Researcher: The target is the ribonuclease VapC from Gammaproteobacteria.

Target sequence: MKRYMLDTDTSSYIIRKRPESVRSRFGKLDSGQLCLSVVSEAELLYGVKAKGSPRALASTVADFLRRLTVLDWSRAAAQHYADIRAKLESAGTPIGNMDLMIAAHARSAGAVLVTNNEKHFRRVEGLKVENWA

Starting minibinder: SLEERKRIILRFIDFSAEFLAERNPELAEKLRELKRRVEAGEGSLVRLASEAWYIAFTQTSDEDWDELVARSEPTGIVDDALDVLFDLWDEAAQ

Here is the predicted structure of the unmutated complex.
Amino acid sequence: MKRYMLDTDTSSYIIRKRPESVRSRFGKLDSGQLCLSVVSEAELLYGVKAKGSPRALASTVADFLRRLTVLDWSRAAAQHYADIRAKLESAGTPIGNMDLMIAAHARSAGAVLVTNNEKHFRRVEGLKVENWA
Amino acid sequence: SLEERKRIILRFIDFSAEFLAERNPELAEKLRELKRRVEAGEGSLVRLASEAWYIAFTQTSDEDWDELVARSEPTGIVDDALDVLFDLWDEAAQ
Repeated sequence: MKRYMLDTDTSSYIIRKRPESVRSRFGKLDSGQLCLSVVSEAELLYGVKAKGSPRALASTVADFLRRLTVLDWSRAAAQHYADIRAKLESAGTPIGNMDLMIAAHARSAGAVLVTNNEKHFRRVEGLKVENWA
Repeated sequence: SLEERKRIILRFIDFSAEFLAERNPELAEKLRELKRRVEAGEGSLVRLASEAWYIAFTQTSDEDWDELVARSEPTGIVDDALDVLFDLWDEAAQ
């Protein structure tokens, strides 16, 4: 069963814009097929705090998080992180630290990374990337 | 503009109250009270709009919320309200 990991920006986009293309794809997937890195969860929770924790916003983010599986960042992800970072820095094409952690997590989990920034993530060798926008 | 944002929030409140009128009259009345306060310019729009969203989204069942959203799709009422809310939350945080 193929698993899909949403990046942080895609998650924020889904929460705010609720696009039909994403709703259609959600309807076709079993509940265990959608996942999120705990790194993205941390960023989403921070976003709520940064806006002063309005009850309505917190509830909206919490509802999104409960509809998918949040994966702990693993020791396997750490090995992938080191490999990806070394290769991208050596090639002179670095990506941001949070993106590195998410890419490492997705690749270590064998998941397809769902992102609106596919050009960035396609630099990561061996990472499957889709854009659901 | 503030007037356009009020209009969008009032459409959401009206739509949600109408949807809930027979399903949950207590929540529908709470939404009508919020409508009156938005129209009167009482308090802040971000607080009133946030409370309206919280009632419709959190205090209804998942099934009722999904049906409300489905009925709103041709007009974009729910999506527009959430867009306004995100802008209001961002502005309040600055």

Modeller: Every structure and every change in binding here comes from prediction, not measurement.

Researcher: What does E51P+F57A+L82M+F86L do to the binder?

Modeller: It is predicted to diminish binding, so the starting design remains the template. Originally, binder E51 forms a salt bridge with target R55, and F57 rests on target S59, T60 and D63. Binder L82 lies against target R18, and F86 against I15, R16 and L57. The mutant cannot be placed reliably, and no single substitution can be blamed.

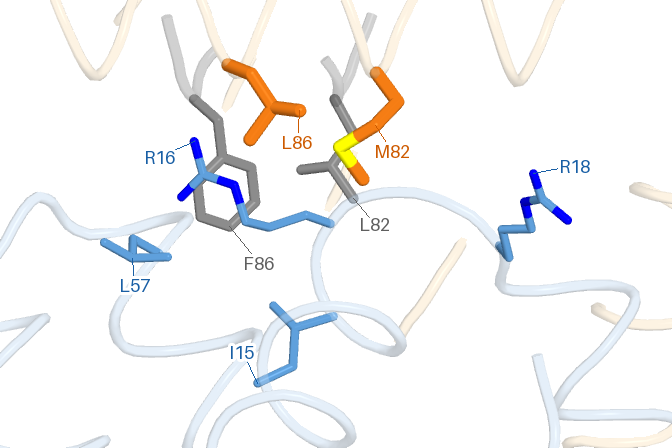
F86L and L82M near target I15, R16, R18 and L57, with old side chains gray, new ones orange and target residues blue. In every panel, a dashed line is a polar contact in that particular model; the text goes by what most predictions agree on, which may be fewer bonds.

Researcher: And Y54D+L82Y+F86L+W89I?

Modeller: This is a poorer predicted binder, with an uncertain position on the target. In the template, Y54 covers target R55 and A56, and W89 covers target P54, A56 and L57. Removing those rings along with F86 may cost nonpolar packing, though the effects cannot be separated.

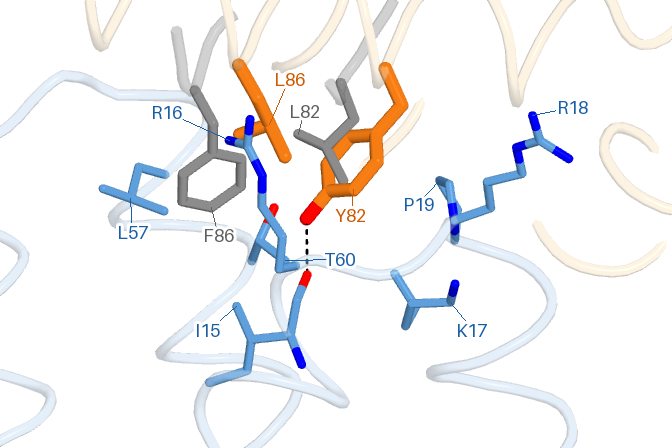
L82Y and F86L among target I15, R16, K17, R18, P19, L57 and T60.

Researcher: What about L82H alone?

Modeller: That is expected to hurt. The leucine in binder helix 5 leans on target R18, while the histidine mutant has no dependable binding mode. A polar ring may be a poor replacement in this template.

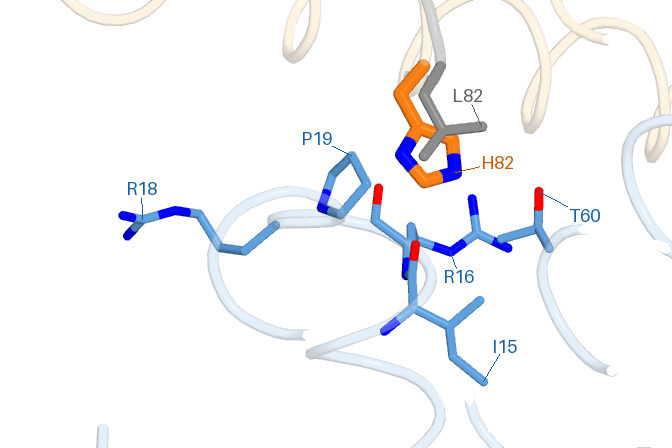
L82H beside target I15, R16, R18, P19 and T60.

Researcher: How does W53A fare?

Modeller: It is predicted to destabilize the complex, and its docking becomes uncertain. From binder helix 3, W53 packs against target A56 and hydrogen-bonds to T60. Alanine probably lacks the reach, and its side chain has no donor.

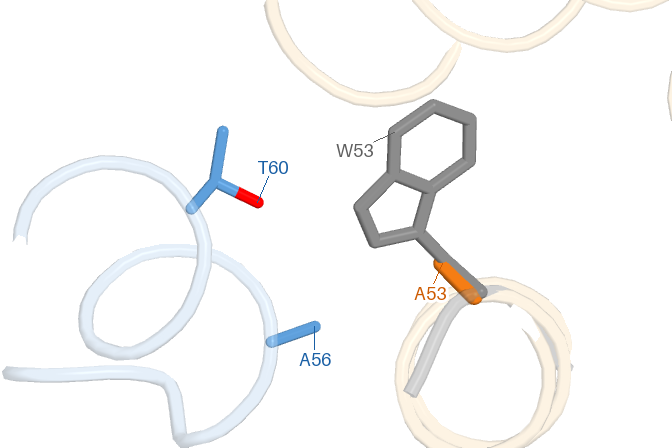
W53A near target A56 and T60, with the mutant overlaid on the template's pose.

Researcher: Suppose the substitutions are S50R+E51D+F86L+D90P.

Modeller: The result is a poorer predicted binder with no trustworthy placement. Binder S50 only grazes target A56, but E51 and D90 form salt bridges with target R55 and K51, respectively. Proline removes the latter charge and could distort helix 5, although any of the substitutions may contribute.

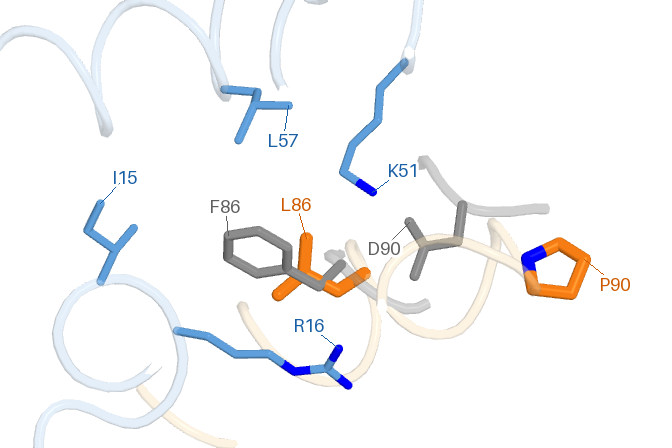
F86L and D90P near target I15, R16, K51 and L57, with the mutant overlaid on the template's pose.

Researcher: What happens with W89A?

Modeller: Binding is predicted to diminish. The tryptophan in binder helix 5 spans target P54, A56 and L57, a nonpolar patch suited to a broad ring. A methyl group would leave much of it uncovered, which may be why the mutant finds no convincing fit.

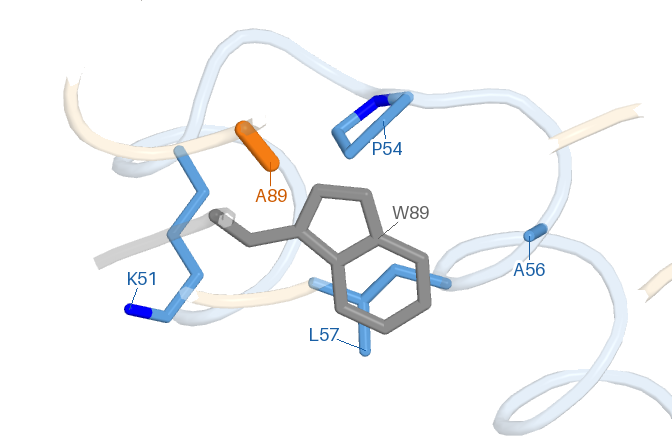
W89A facing target K51, P54, A56 and L57.

Researcher: And F57M?

Modeller: It is predicted to boost binding greatly, and it becomes the template. Phenylalanine in binder helix 3 touches target S59, T60 and D63, while methionine keeps S59 and T60. The contacts alone do not explain such a gain. Perhaps a flexible chain settles against this target helix more easily than a rigid ring.

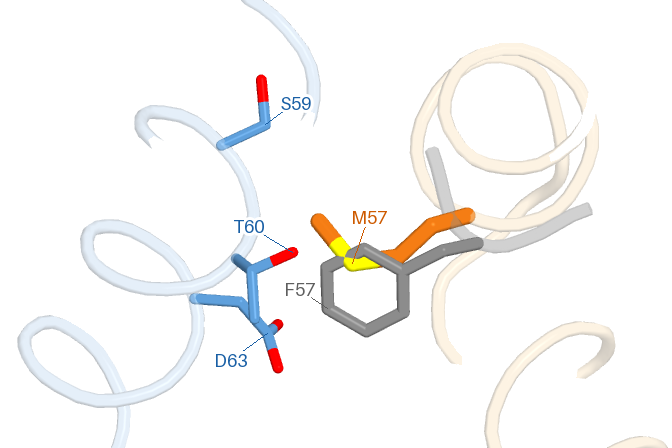
F57M against target S59, T60 and D63.

Researcher: What does D83E do on that background?

Modeller: It is expected to hurt, so the template stands. Aspartate in binder helix 5 forms salt bridges with target R16 and K17, whereas glutamate holds only K17. Binder D90 picks up R16, and binder D62 is no longer near the like-charged target D63, but apparently neither offsets a poorer fit of the longer acid.

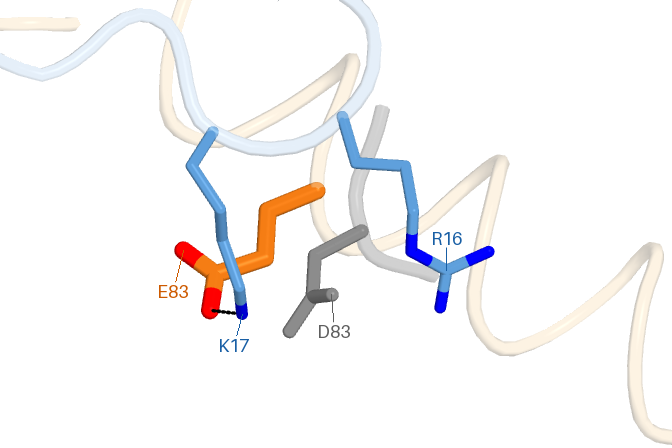
D83E beside target R16 and K17.

Researcher: How about S50D?

Modeller: This is a better predicted binder and takes over as the template. Serine in binder helix 3 hardly reaches target A56. Aspartate nestles against target P54 and A56 and hydrogen-bonds to the backbone of R55 and A56. Those residues lie at the start of a helix, where free backbone NH groups welcome a carboxylate, so it probably acts as a cap.

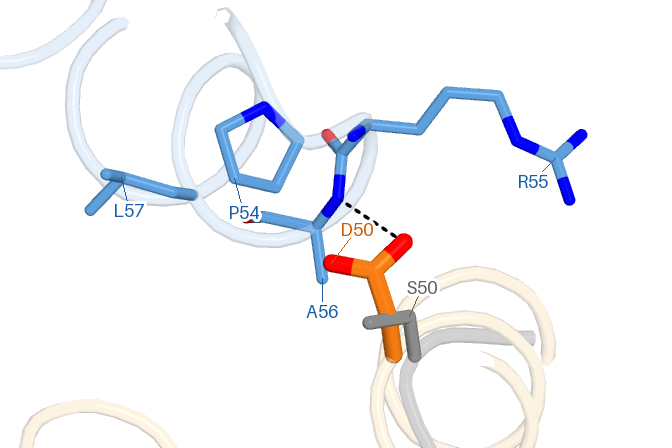
S50D at target P54, R55, A56 and L57.

Researcher: What is the effect of D79T?

Modeller: Predicted binding stays about the same, and the template keeps D79. That aspartate in helix 5 forms a salt bridge with target R18, while threonine rests against K17 instead. Elsewhere, binder D50 loses its hold on target P54 and the R55 backbone, F86 trades target I15 for K51, and E73 adds packing against target R23. The R18 bridge seems dispensable here.

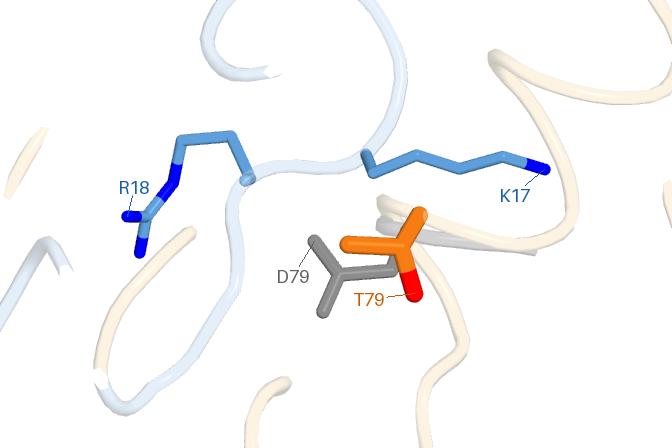
D79T near target K17 and R18.

Researcher: And D50H?

Modeller: It is predicted to destabilize the complex severely, leaving no reliable binding mode. Histidine is bulkier than aspartate and lacks its negative charge, so it probably cannot reproduce the hydrogen bonds to the target backbone at R55 and A56.

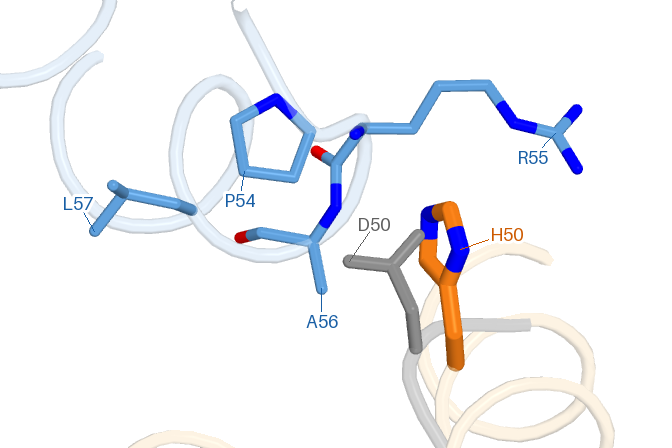
D50H at target P54, R55, A56 and L57.

Researcher: What does E51V do?

Modeller: It is expected to hurt. In this template, binder E51 only brushes target R55, and valine makes no lasting contact, while binder E73 gains packing against target R23. That explains little. Valine's low helix propensity, or the loss of negative charge near an arginine, might be responsible.

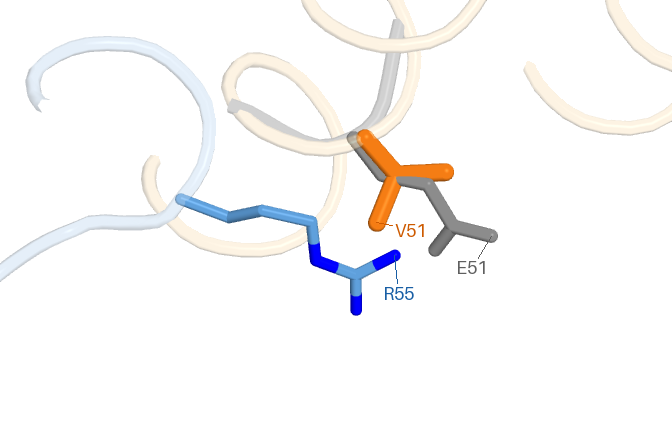
E51V near target R55.

Researcher: Take Y54F+V78F+L82A+D90P together.

Modeller: That mutant is a far poorer predicted binder, and where it sits is unclear. In the template, Y54 lies on target R55, A56 and S59, and V78 skims target R18. Binder L82 contacts target R16 and R18, and D90 pairs with target K51. Altered packing and a proline within a helix are both plausible causes.

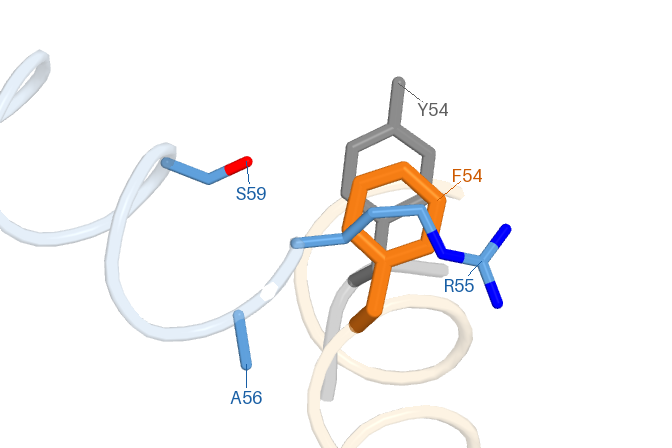
Y54F against target R55, A56 and S59.

Researcher: How does W89F compare with the template?

Modeller: It is predicted to diminish binding sharply. Phenylalanine retains target P54 and L57 but misses A56. Binder D50 and Y54 also lose their packing on A56, although D50 gains some on target R55. Taken with the alanine mutant, this suggests that the patch needs tryptophan's full breadth, which may also keep its neighbours seated.

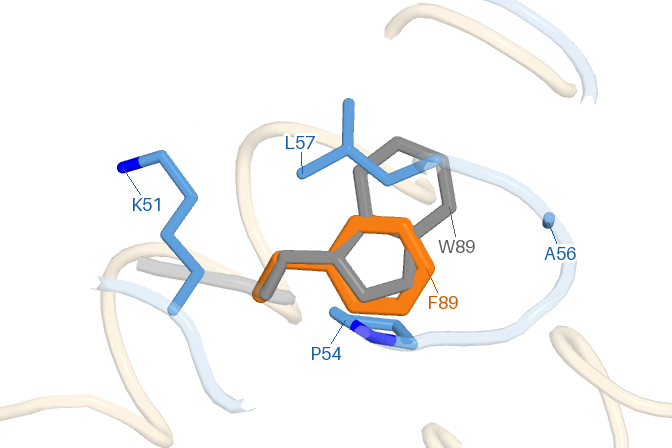
W89F facing target K51, P54, A56 and L57.

Researcher: And D50E?

Modeller: It is expected to hurt badly. Glutamate still touches target A56 but loses P54 and the backbone hydrogen bonds, and binder Y54 slips off A56 too. The charge is unchanged, so the extra methylene probably carries the carboxylate out of its capping position.

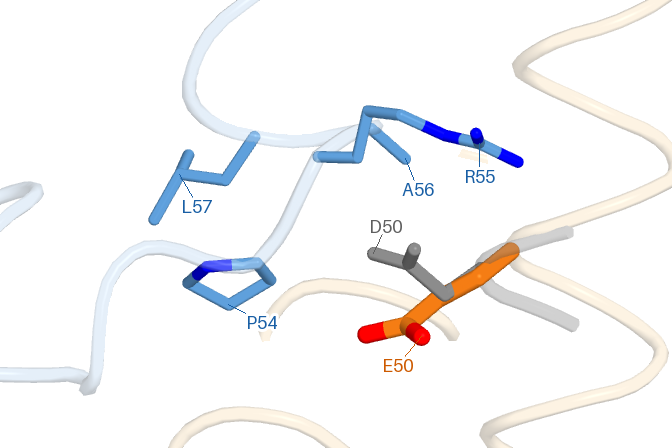
D50E at target P54, R55, A56 and L57.

Researcher: What about A93R?

Modeller: This is a poorer predicted binder. Both side chains, near the binder's C-terminus, lie against target K51, so the contacts do not account for the difference. A positive charge beside that lysine may be unwelcome.

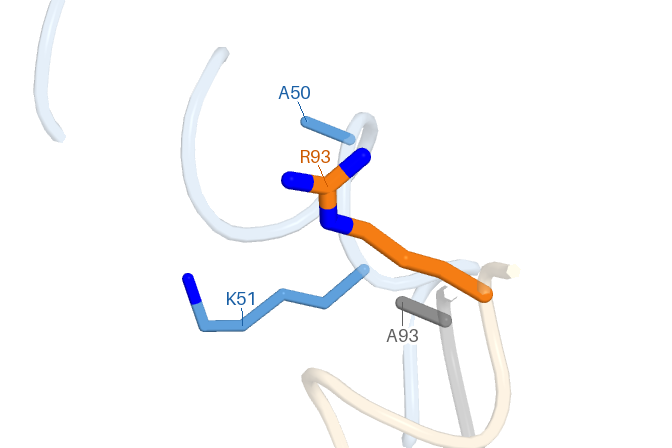
A93R near target A50 and K51.

Researcher: What follows from M57R?

Modeller: It is predicted to destabilize the complex. Methionine in this template rests on target S59, T60 and D63. Arginine swaps that packing for a salt bridge to D63 but comes close to the positive target R67. Binder D79, D83 and D87 lose bridges to target R18, K17 and R16, respectively, though D83 finds R18 and L82 meets K17. The new charge pair seems not to repay the disturbance.

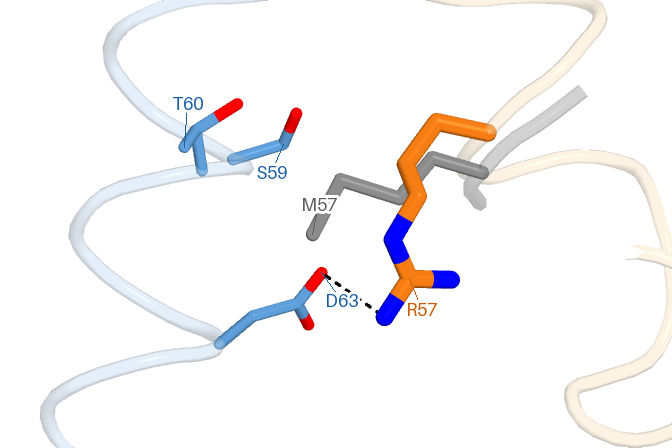
M57R against target S59, T60 and D63.

Researcher: And L2S+W53K+L82H+D83S?

Modeller: Together they are expected to help, and this mutant becomes the template. Binder K53 keeps tryptophan's contact with target A56 and hydrogen bond to T60, adding a salt bridge to E20. Binder H82 leaves the leucine's place at target R16 and R18 to lie against P19 and T60 and hydrogen-bond to the I15 backbone. Binder S83 gives up the bridges to target R16 and K17, and position 2 makes no steady contact either way. In helix 4, binder W65 and V69 now meet target E20, and D66 pairs with target R23.

No one substitution can take the credit. L82H alone was a poorer predicted binder on the starting design, so its effect probably depends on its surroundings.

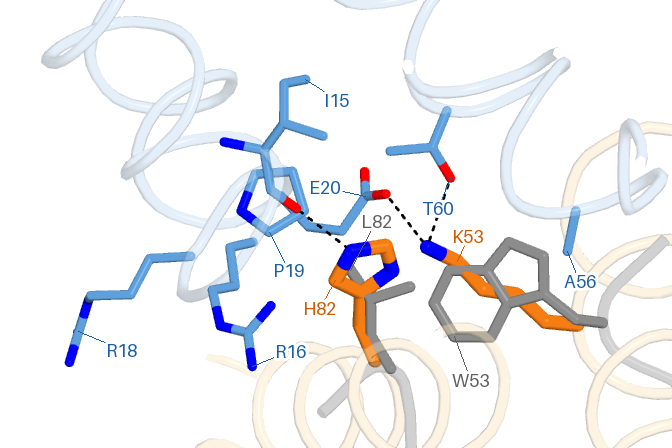
L82H and W53K among target I15, R16, R18, P19, E20, A56 and T60.

Researcher: Which design is best overall?

Modeller: That mutant, which carries L2S+S50D+W53K+F57M+L82H+D83S. It is a far better predicted binder than the start, and its interface is modelled with confidence.

Final sequence: SSEERKRIILRFIDFSAEFLAERNPELAEKLRELKRRVEAGEGSLVRLADEAKYIAMTQTSDEDWDELVARSEPTGIVDDAHSVLFDLWDEAAQ

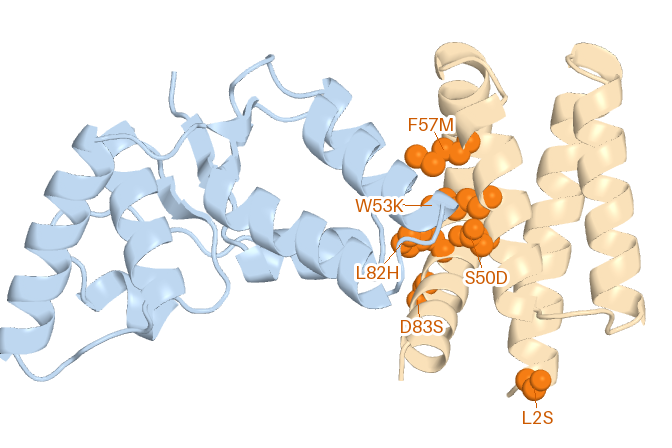
The whole final complex, with the target pale blue, the binder pale orange and side chains that differ from the start as orange spheres.

Researcher: What does this target want from a binder?

Modeller: Around target P54 to L57, the predictions favor a short acid at binder position 50 to meet the backbone, and tryptophan at 89 to cover the nonpolar patch. Binder Y54 and F86 add aromatic packing nearby, though neither was changed alone. Against target S59 and T60, they favor flexible, uncharged methionine at binder position 57.

The best design also has a long hydrogen-bond donor at 53 and histidine at 82, both reaching target T60, but their support comes only as a combination. Binder acids D62, D66, D87 and D90 face the target's basic R66, R23, R67, R16 and K51.

The predictions disfavor a longer or bulkier residue in place of the binder's D50, smaller side chains at 89, alanine at 53, valine at 51, glutamate at 83 and arginine at 57 or 93. Matching charge appears to be insufficient unless the side chain's length and shape fit too.